How does an antibody grip a surface with so few side chains to hold? This site, on a ferrous iron transporter FeoA-like domain-containing protein from Methanomicrobiales, offered glycine-rich stretches of exposed backbone among polar and nonpolar groups. Covering such a surface means replacing the hydrogen bonds it makes with water while also matching its shape.

The target sequence was: MVPLSLMKTGDKVVVRAIQGTGHLAKTLGQLGIIIGIELTIIQKAKESVIVRIGESRYALGAGAASMVLVEPQI

The starting antibody Fv was: VH: QVQLVQSGAEVKKPGASVKVSCKASGYTFTSYEINWVRQAPGQGLEWMGEILPQIGDPYYDEKFQGRVTMTRDTSISTAYMELSRLRSDDTAVYYCARQGFDGGPSPAYWGQGTTVTVSS VL: DIQMTQSPSFLSASVGDRVTITCRASQSVSDFLAWYQQKPEKAPKRLIYKASTLQSGVPSRFSGSGSGTEFTLTISSLQPEDFATYYCQQTNDDPYTFGQGTKLEIK

The predicted pose of the binder on its target:
């Protein structure tokens, strides 16, 4: 498993775990970022990651992204 | 380089409120969580809560729920912690701290601390 | 809430000694544990995160080990500047609780 913050633009990944997790996991879940969901990395900036979930896009700060553990697809 | 600069020392009477500011520089303020931690004289570190400035949604330790408010102003890269209905046992140094890039939410960068003294 | 218990609460040792401080969690915190050093009238300094990863700029005589519920901080050869209070903190679940601290004095 790899932190979401280390993925590259264009990657497809599945969320496998969320570190440090009670309140953060709840907050990310309200954005649709839950265990088992597929994400696509749309854009990486120095301290943020833009992901796509279905038809929606979300910007995550690097700190939050570093606590989302993912499995790369393909 | 990451810096967190806190507001100056405060002396308060029981029943009053205090608002401590924490101005961040050297990084993208909205990208990382800010923690608030206090330390009473001669005592250990006590985690009070956190805020994710990107969303502004705070989380408080239950013992402070109802008395603490954590906010931020993203236009000036500043976090705030307000504690109301102060008691003498709220006398402490109050720290803001930012999470590290890796290692999850553990704070890696600390403000200098703000001494709050509550006495009649 | 996850309780963190450090032992010992107070430790006196000589320069050059190997010192070990233990931190126990009331339930598993995986490897989400950090160690801090705090000198009088200063903010804490993070020494170690993720149980065993040394923070950049921290001397290699500091090391951390453990996972789950039991963790150790080791100073392999104590130096005079290591006089401080040491704290562990779990960041597995909020609230992110600290241990009560271990005050280390140099003889």
């Amino acid at each position: 498993m790899v932190p979401l913050s280390l993925m590259k633009t264009g990657d497809k990944v599945v969320v496998r775990a969320i570190q440090g997790t009670g309140h953060l996991a709840k907050t990310l879940g309200q954005l649709g970022i839950i265990i088992g969901i597929e994400l696509t990395i749309i854009q990486k900036a120095k301290e943020s990651v833009i992901v796509r979930i279905g038809e929606s896009r979300y910007a995550l700060g690097a700190g939050a992204a570093s606590m989302v553990l993912v499995e790369p697809q393909i | 380089q990451v810096q967190l600069v806190q507001s100056g020392a405060e002396v308060k009477k029981p029943g009053a409120s205090v608002k401590v500011s924490c101005k961040a520089s050297g990084y993208t303020f909205t990208s990382y969580e800010i923690n608030w931690v206090r330390q009473a004289p001669g005592q250990g570190l006590e985690w009070m809560g956190e805020i994710l400035p990107q969303i502004g949604d705070p989380y408080y330790d239950e013992k402070f729920q109802g008395r603490v408010t954590m906010t931020r102003d993203t236009s000036i890269s500043t976090a705030y912690m307000e504690l109301s209905r102060l008691r003498s046992d709220d006398t402490a140094v109050y720290y803001c701290a930012r999470q590290g890039f890796d290692g999850g939410p553990s704070p890696a960068y600390w403000g200098q601390g703000t001494t709050v003294t509550v006495s009649s | 809430d996850i309780q963190m218990t450090q032992s010992p609460s107070f430790l006196s040792a000589s320069v050059g000694d190997r010192v070990t401080i233990t931190c126990r969690a009331s339930q598993s915190v995986s490897d989400f544990l950090a160690w801090y050093q705090q000198k009088p009238e200063k903010a804490p300094k993070r020494l170690i995160y993720k149980a065993s990863t040394l923070q950049s700029g921290v001397p290699s005589r500091f090391s951390g080990s453990g996972s789950g519920t039991e963790f150790t901080l080791t100073i392999s050869s104590l130096q005079p500047e290591d006089f401080a209070t040491y704290y562990c903190q779990q960041t597995n679940d909020d609230p992110y609780t600290f241990g009560q601290g271990t005050k280390l004095e140099i003889k």

All structures and effects described here came from computer prediction, not measurement. Binder residues carry H: for the heavy chain or L: for the light, and unprefixed residues, such as H23 and L24, are the target's. Numbering is sequential along each chain. A script chose the mutations, and each was compared with the best design so far, the incumbent.

## Step 1: H:S31

We began in CDR-H1, with S to A at position H:31. The serine hydrogen-bonded to the backbones of E47 and G63 and rested against E47 and G61. The calculation was indifferent, and the incumbent stayed. Alanine lost the E47 bond and G61 contact but kept the backbone bond to G63, suggesting that the hydroxyl was dispensable.

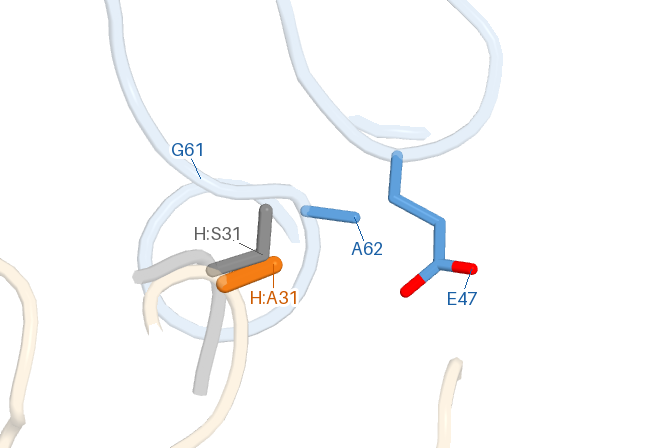
S to A at position H:31, with the old side chain gray, the new one orange, and target E47, G61 and A62 blue. Dashes in these pictures mark polar contacts in a single prediction; the discussion ignores those that don't recur across predictions.

## Step 2: L:F32

In CDR-L1, F to M at position L:32 replaced a ring lying against Q19. The calculation favored it, making this the incumbent. Methionine still touched Q19, and L:K50 gained a hydrogen bond there, although H:Q54 lost its bond to G61 and L:Y96 left G20. Perhaps the flexible chain gave the lysine room to approach.

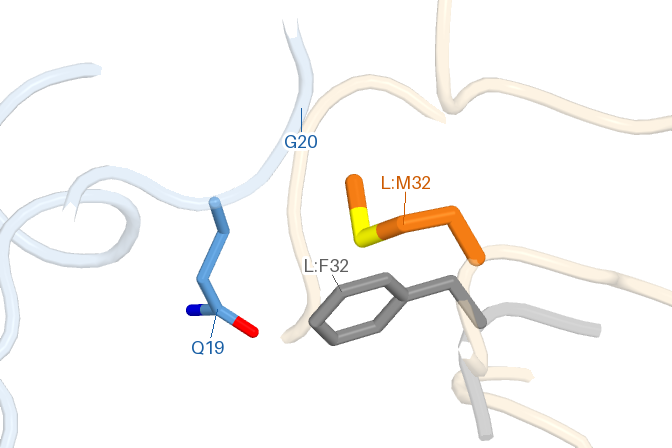
F to M at position L:32, beside target Q19 and G20.

## Step 3: L:N92

Next came N to Y at position L:92, in CDR-L3, whose backbone hydrogen-bonded to T21 and G22. This mutation was favored and carried forward. Tyrosine preserved the backbone pairing and settled against G20 and T21, while L:M32 also reached G20. A flat ring probably suited a loop whose glycines left it exposed.

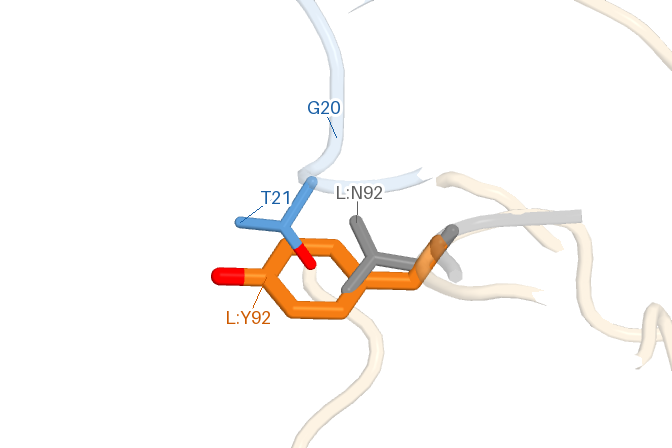
N to Y at position L:92, beside target G20 and T21.

## Step 4: H:S31

S to A at position H:31 came up again, with serine's backbone now bonded to A62 as well as G63. The calculation had no preference, so serine remained. Alanine kept only the E47 packing and the G63 backbone bond, which apparently sufficed.

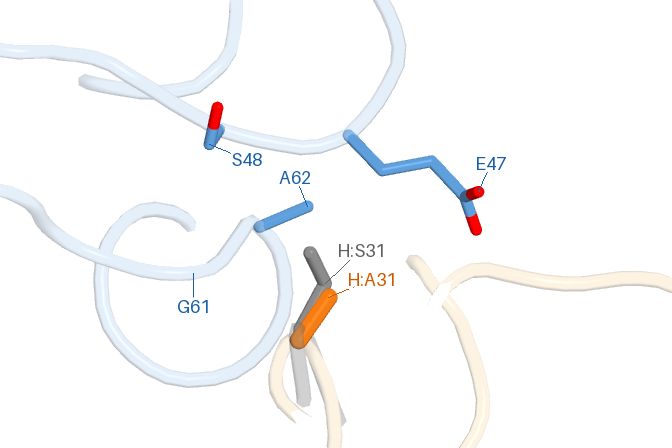
S to A at position H:31, with target E47, S48, G61 and A62.

## Step 5: H:E50

E to K at position H:50 reversed the charge of a CDR-H2 residue that grazed H23. It was disfavored by the calculation and dropped. Lysine only brushed H23 and L24, while H:L52 lost its packing against L24 and T27, and H:S31 its bond to A62. The longer, positive side chain may have unsettled its neighbors.

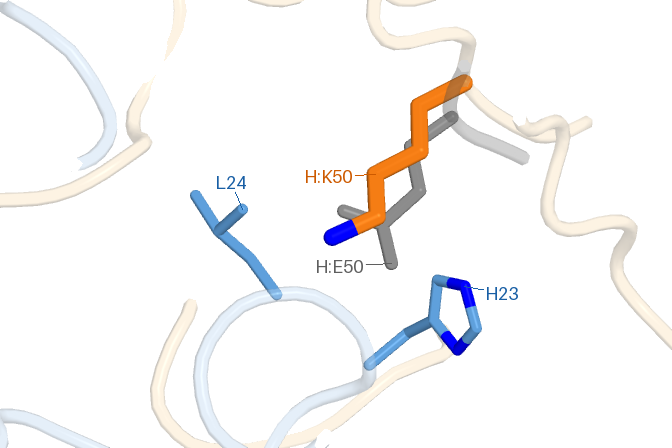
E to K at position H:50, near target H23 and L24.

## Step 6: H:P53

Also in CDR-H2, P to I at position H:53 changed a residue with no lasting target contact. The calculation favored isoleucine, which joined the incumbent. It made no stable contact either, so the contacts left the gain unexplained. Releasing proline's backbone constraint might have let the loop sit more comfortably.

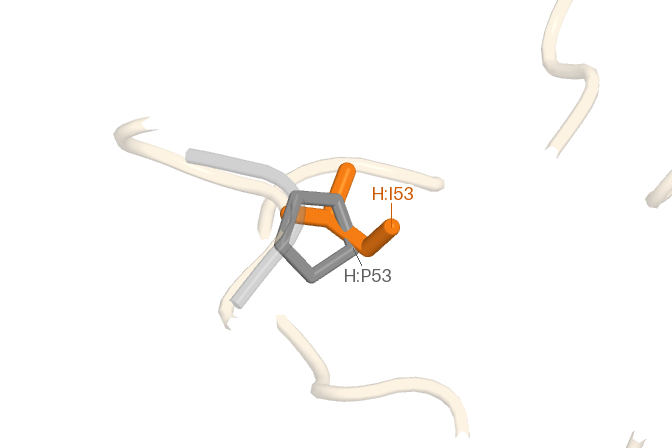
P to I at position H:53, with no target residue close enough to draw.

## Step 7: H:G100

G to D at position H:100 added a charge in CDR-H3, where glycine had no consistent contact with the target. Aspartate was disfavored and discarded. It found no partner on the target, and neighboring H:Q99 traded its packing against G63 for a hydrogen bond, hinting at a shifted loop.

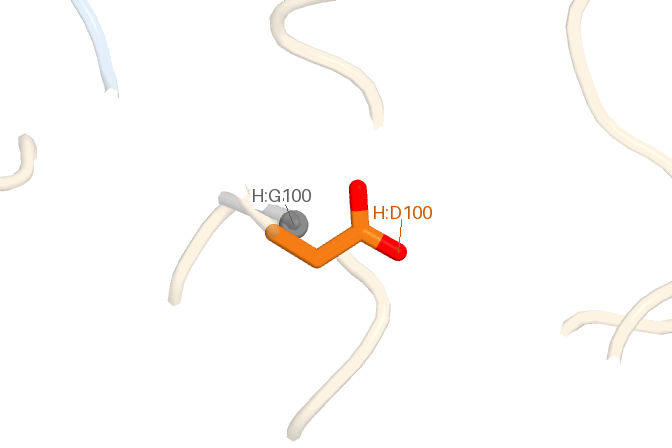
G to D at position H:100, with no target residue within drawing range.

## Step 8: H:G100

G to N at position H:100 put a neutral amide at the same noncontacting spot. The calculation strongly disfavored it, and glycine stayed. Asparagine did not engage the target, and H:Q99 again lost its G63 packing. Charge alone could not explain both losses, so the loop probably needed glycine's small size or backbone freedom.

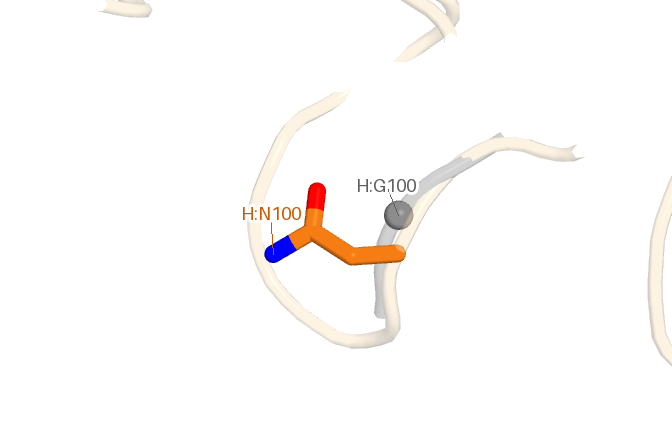
G to N at position H:100, with no target residue near enough to show.

## Step 9: H:R98

At the base of CDR-H3, R to K at position H:98 replaced an arginine that just reached E47. The result was a tie, leaving the incumbent in place. Lysine lost that touch, and both H:S31's bond and H:F101's packing to A62 disappeared. A new hydrogen bond from H:Q99 to the G63 backbone accompanied the change.

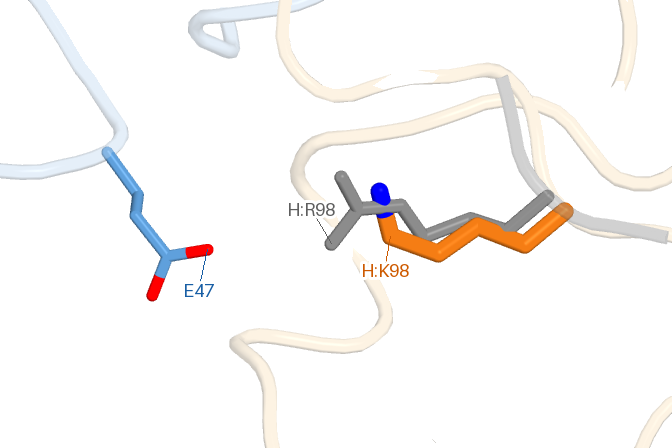
R to K at position H:98, near target E47.

## Step 10: H:D57

D to S at position H:57 shortened a CDR-H2 residue that leaned on H23 and hydrogen-bonded to it. The calculation favored neither version, so aspartate stayed. Serine bonded to H23 through both backbone and side chain, and H:E50 now packed there. A negative charge at H:57 thus seemed unnecessary.

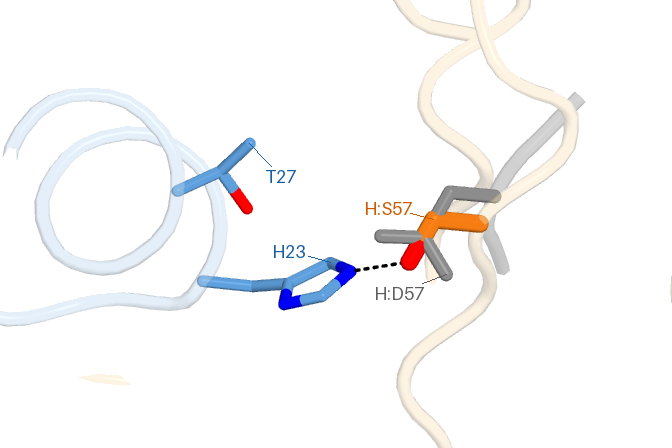
D to S at position H:57, with target H23 and T27.

## Step 11: L:D93

In CDR-L3, D to T at position L:93 altered a residue that both touched and hydrogen-bonded to T21. The prediction hardly moved, and the mutation was not kept. Threonine retained the bond without the packing, while the H:F101 backbone gained a bond to S66. Here too, a neutral polar group appeared adequate.

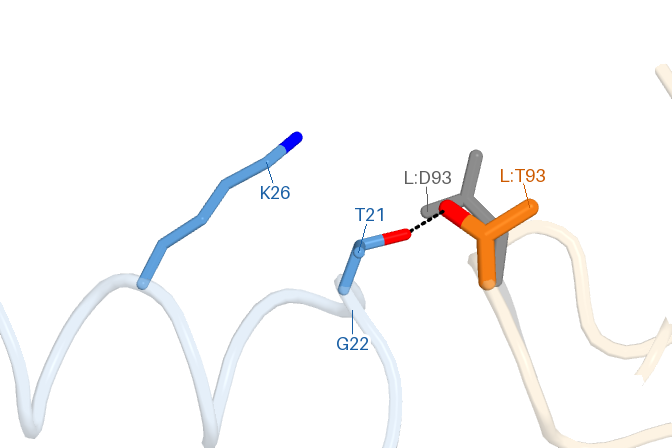
D to T at position L:93, with target T21, G22 and K26.

## Step 12: L:M32

M to Y at position L:32 put a ring where methionine lay against Q19 and G20. The calculation disfavored this, and methionine remained. Tyrosine covered the same residues and H:F101 gained contacts with S5 and S66, but L:Y92 exchanged its backbone bond to G22 for another to T21. Since phenylalanine had also trailed methionine, a rigid ring probably fitted less well here.

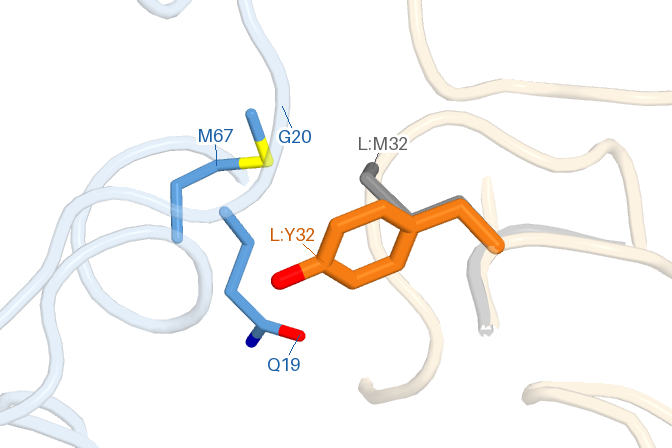
M to Y at position L:32, with target Q19, G20 and M67.

## Step 13: H:R98

R to G at position H:98 removed the side chain that skimmed E47. This was disfavored and set aside. The contacts changed just as they had with lysine, so they could not account for the different outcome. A long, positive side chain may have supported the loop from within the antibody.

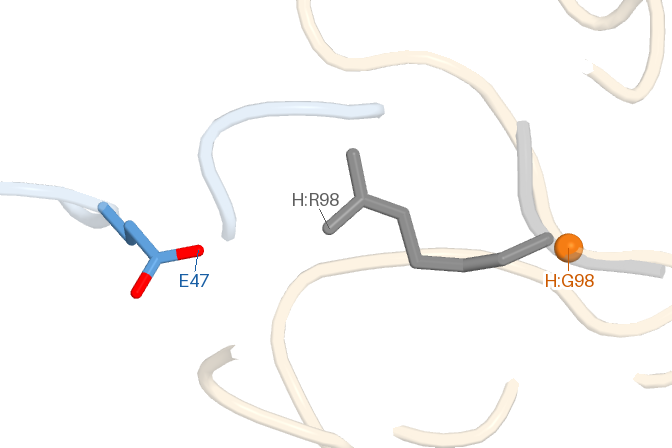
R to G at position H:98, near target E47.

## Step 14: H:Y27

Y to L at position H:27 replaced a CDR-H1 ring in glancing contact with E47. Leucine was strongly disfavored by the calculation and was dropped. It packed against E47, and H:S31, H:Y32 and H:E33 found new contacts, but H:S31 lost its hold on E47 and its packing against G61. The tyrosine had probably braced the loop, a role that new contacts could not replace.

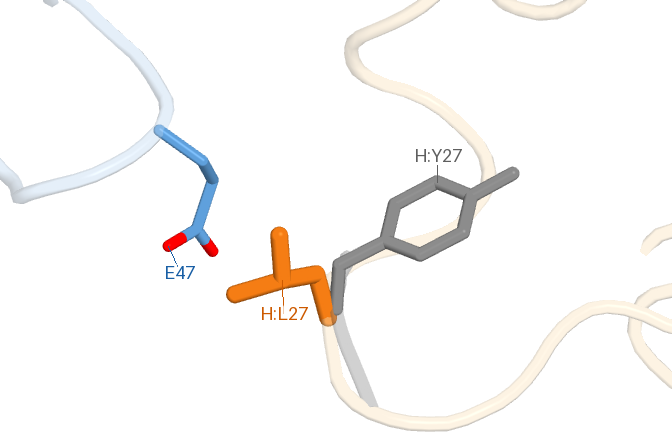
Y to L at position H:27, near target E47, with the old binder laid onto the new pose.

## Step 15: H:T28

Next door, T to N at position H:28 changed a residue that held E47 through packing and through backbone and side-chain hydrogen bonds. The two designs came out about level, and threonine stayed. Asparagine kept the packing and backbone bond, suggesting that the side-chain bond added little.

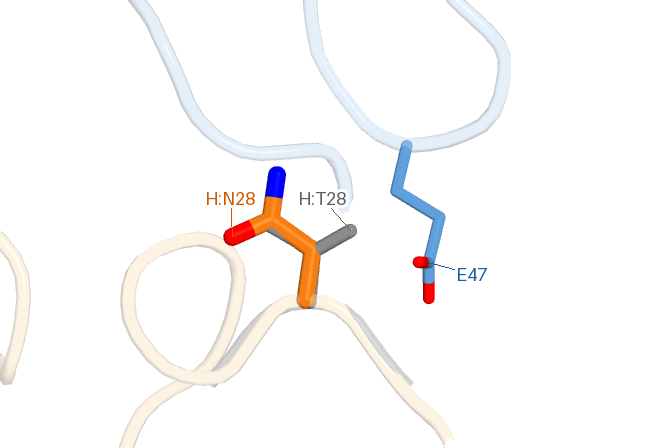
T to N at position H:28, beside target E47.

## Step 16: H:Q99

Q to E at position H:99 swapped amide for acid in a CDR-H3 residue resting on G63. The calculation disfavored the swap, so the incumbent stood. The contacts were unchanged and offered no explanation. One possibility was the cost of partly burying a charge without a partner.

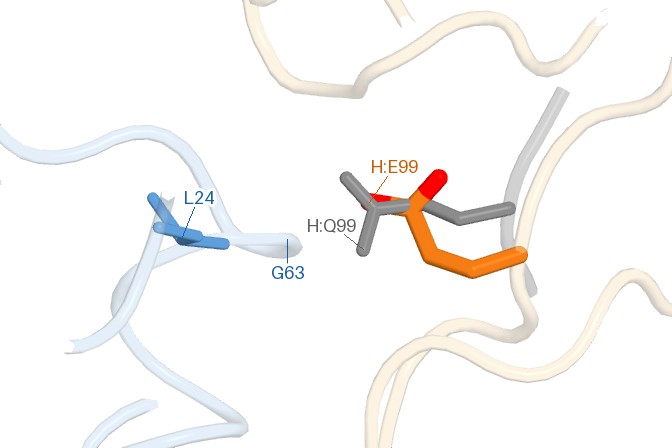
Q to E at position H:99, with target L24 and G63.

## Step 17: L:Y92

Y to F at position L:92 removed the hydroxyl from the ring covering G20 and T21. It was neither favored nor disfavored, and tyrosine was retained. Phenylalanine reproduced the packing and the backbone bonds to T21 and G22, pointing to the ring as the source of the earlier gain.

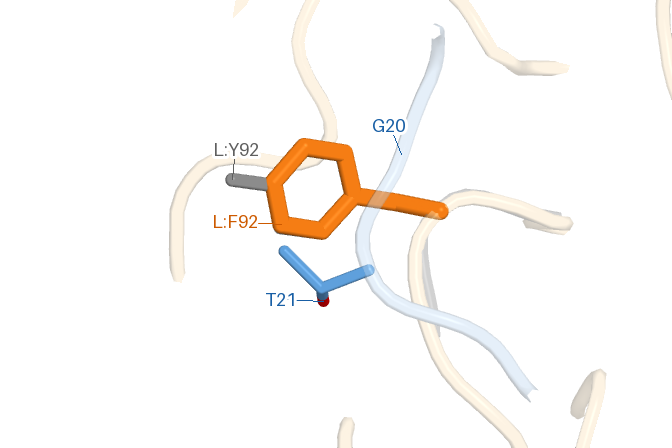
Y to F at position L:92, beside target G20 and T21.

## Step 18: H:S31

S to I at position H:31 replaced the serine that contacted E47 and G61 and paired with the backbones of A62 and G63. The calculation strongly disfavored it, and serine stayed. Isoleucine still touched E47 and G61, but the position's hydrogen bonds vanished and H:T28 lost E47 entirely, despite new contacts from H:F101 and L:Y96. As alanine had been tolerated, branched bulk probably pushed the backbones apart.

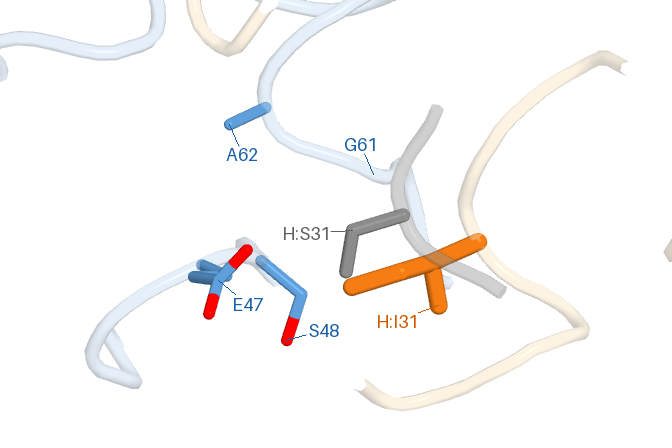
S to I at position H:31, with target E47, S48, G61 and A62.

## What the target asked for

The best design was the incumbent from step 6: VH: QVQLVQSGAEVKKPGASVKVSCKASGYTFTSYEINWVRQAPGQGLEWMGEILIQIGDPYYDEKFQGRVTMTRDTSISTAYMELSRLRSDDTAVYYCARQGFDGGPSPAYWGQGTTVTVSS VL: DIQMTQSPSFLSASVGDRVTITCRASQSVSDMLAWYQQKPEKAPKRLIYKASTLQSGVPSRFSGSGSGTEFTLTISSLQPEDFATYYCQQTYDDPYTFGQGTKLEIK

It combined F to M at position L:32, N to Y at position L:92 and P to I at position H:53. The calculation favored it over the start by a wide margin, and its interface was confidently predicted.

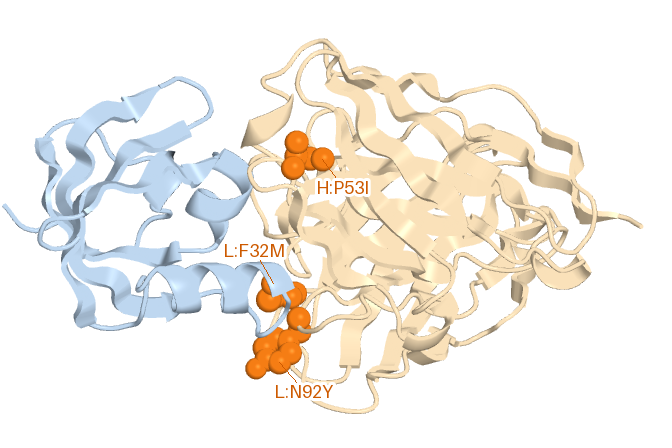
The whole final complex, with the target pale blue, the binder pale orange and side chains that differ from the start as orange spheres.

The predictions favored a close approach to the target's exposed backbone. That meant a small residue at H:31 to pair with G63, flanked by H:T28 and H:Y32 holding E47. At the loop from Q19 to G22, it meant an aromatic ring at L:92 and flexible methionine at L:32. Toward H23 and T21, acidic or neutral hydrogen-bonding groups served about equally at H:57 and L:93. H:L52, H:Q54, H:Y59, H:F101, H:P105, L:K50 and L:D94 completed the modelled interface but were never varied.

The predictions also favored particular residues with little or no target contact, probably for loop shape: tyrosine at H:27, isoleucine at H:53, arginine or lysine at H:98, and glycine at H:100. They disfavored branched bulk at H:31, rings at L:32, lysine at H:50 and glutamate at H:99.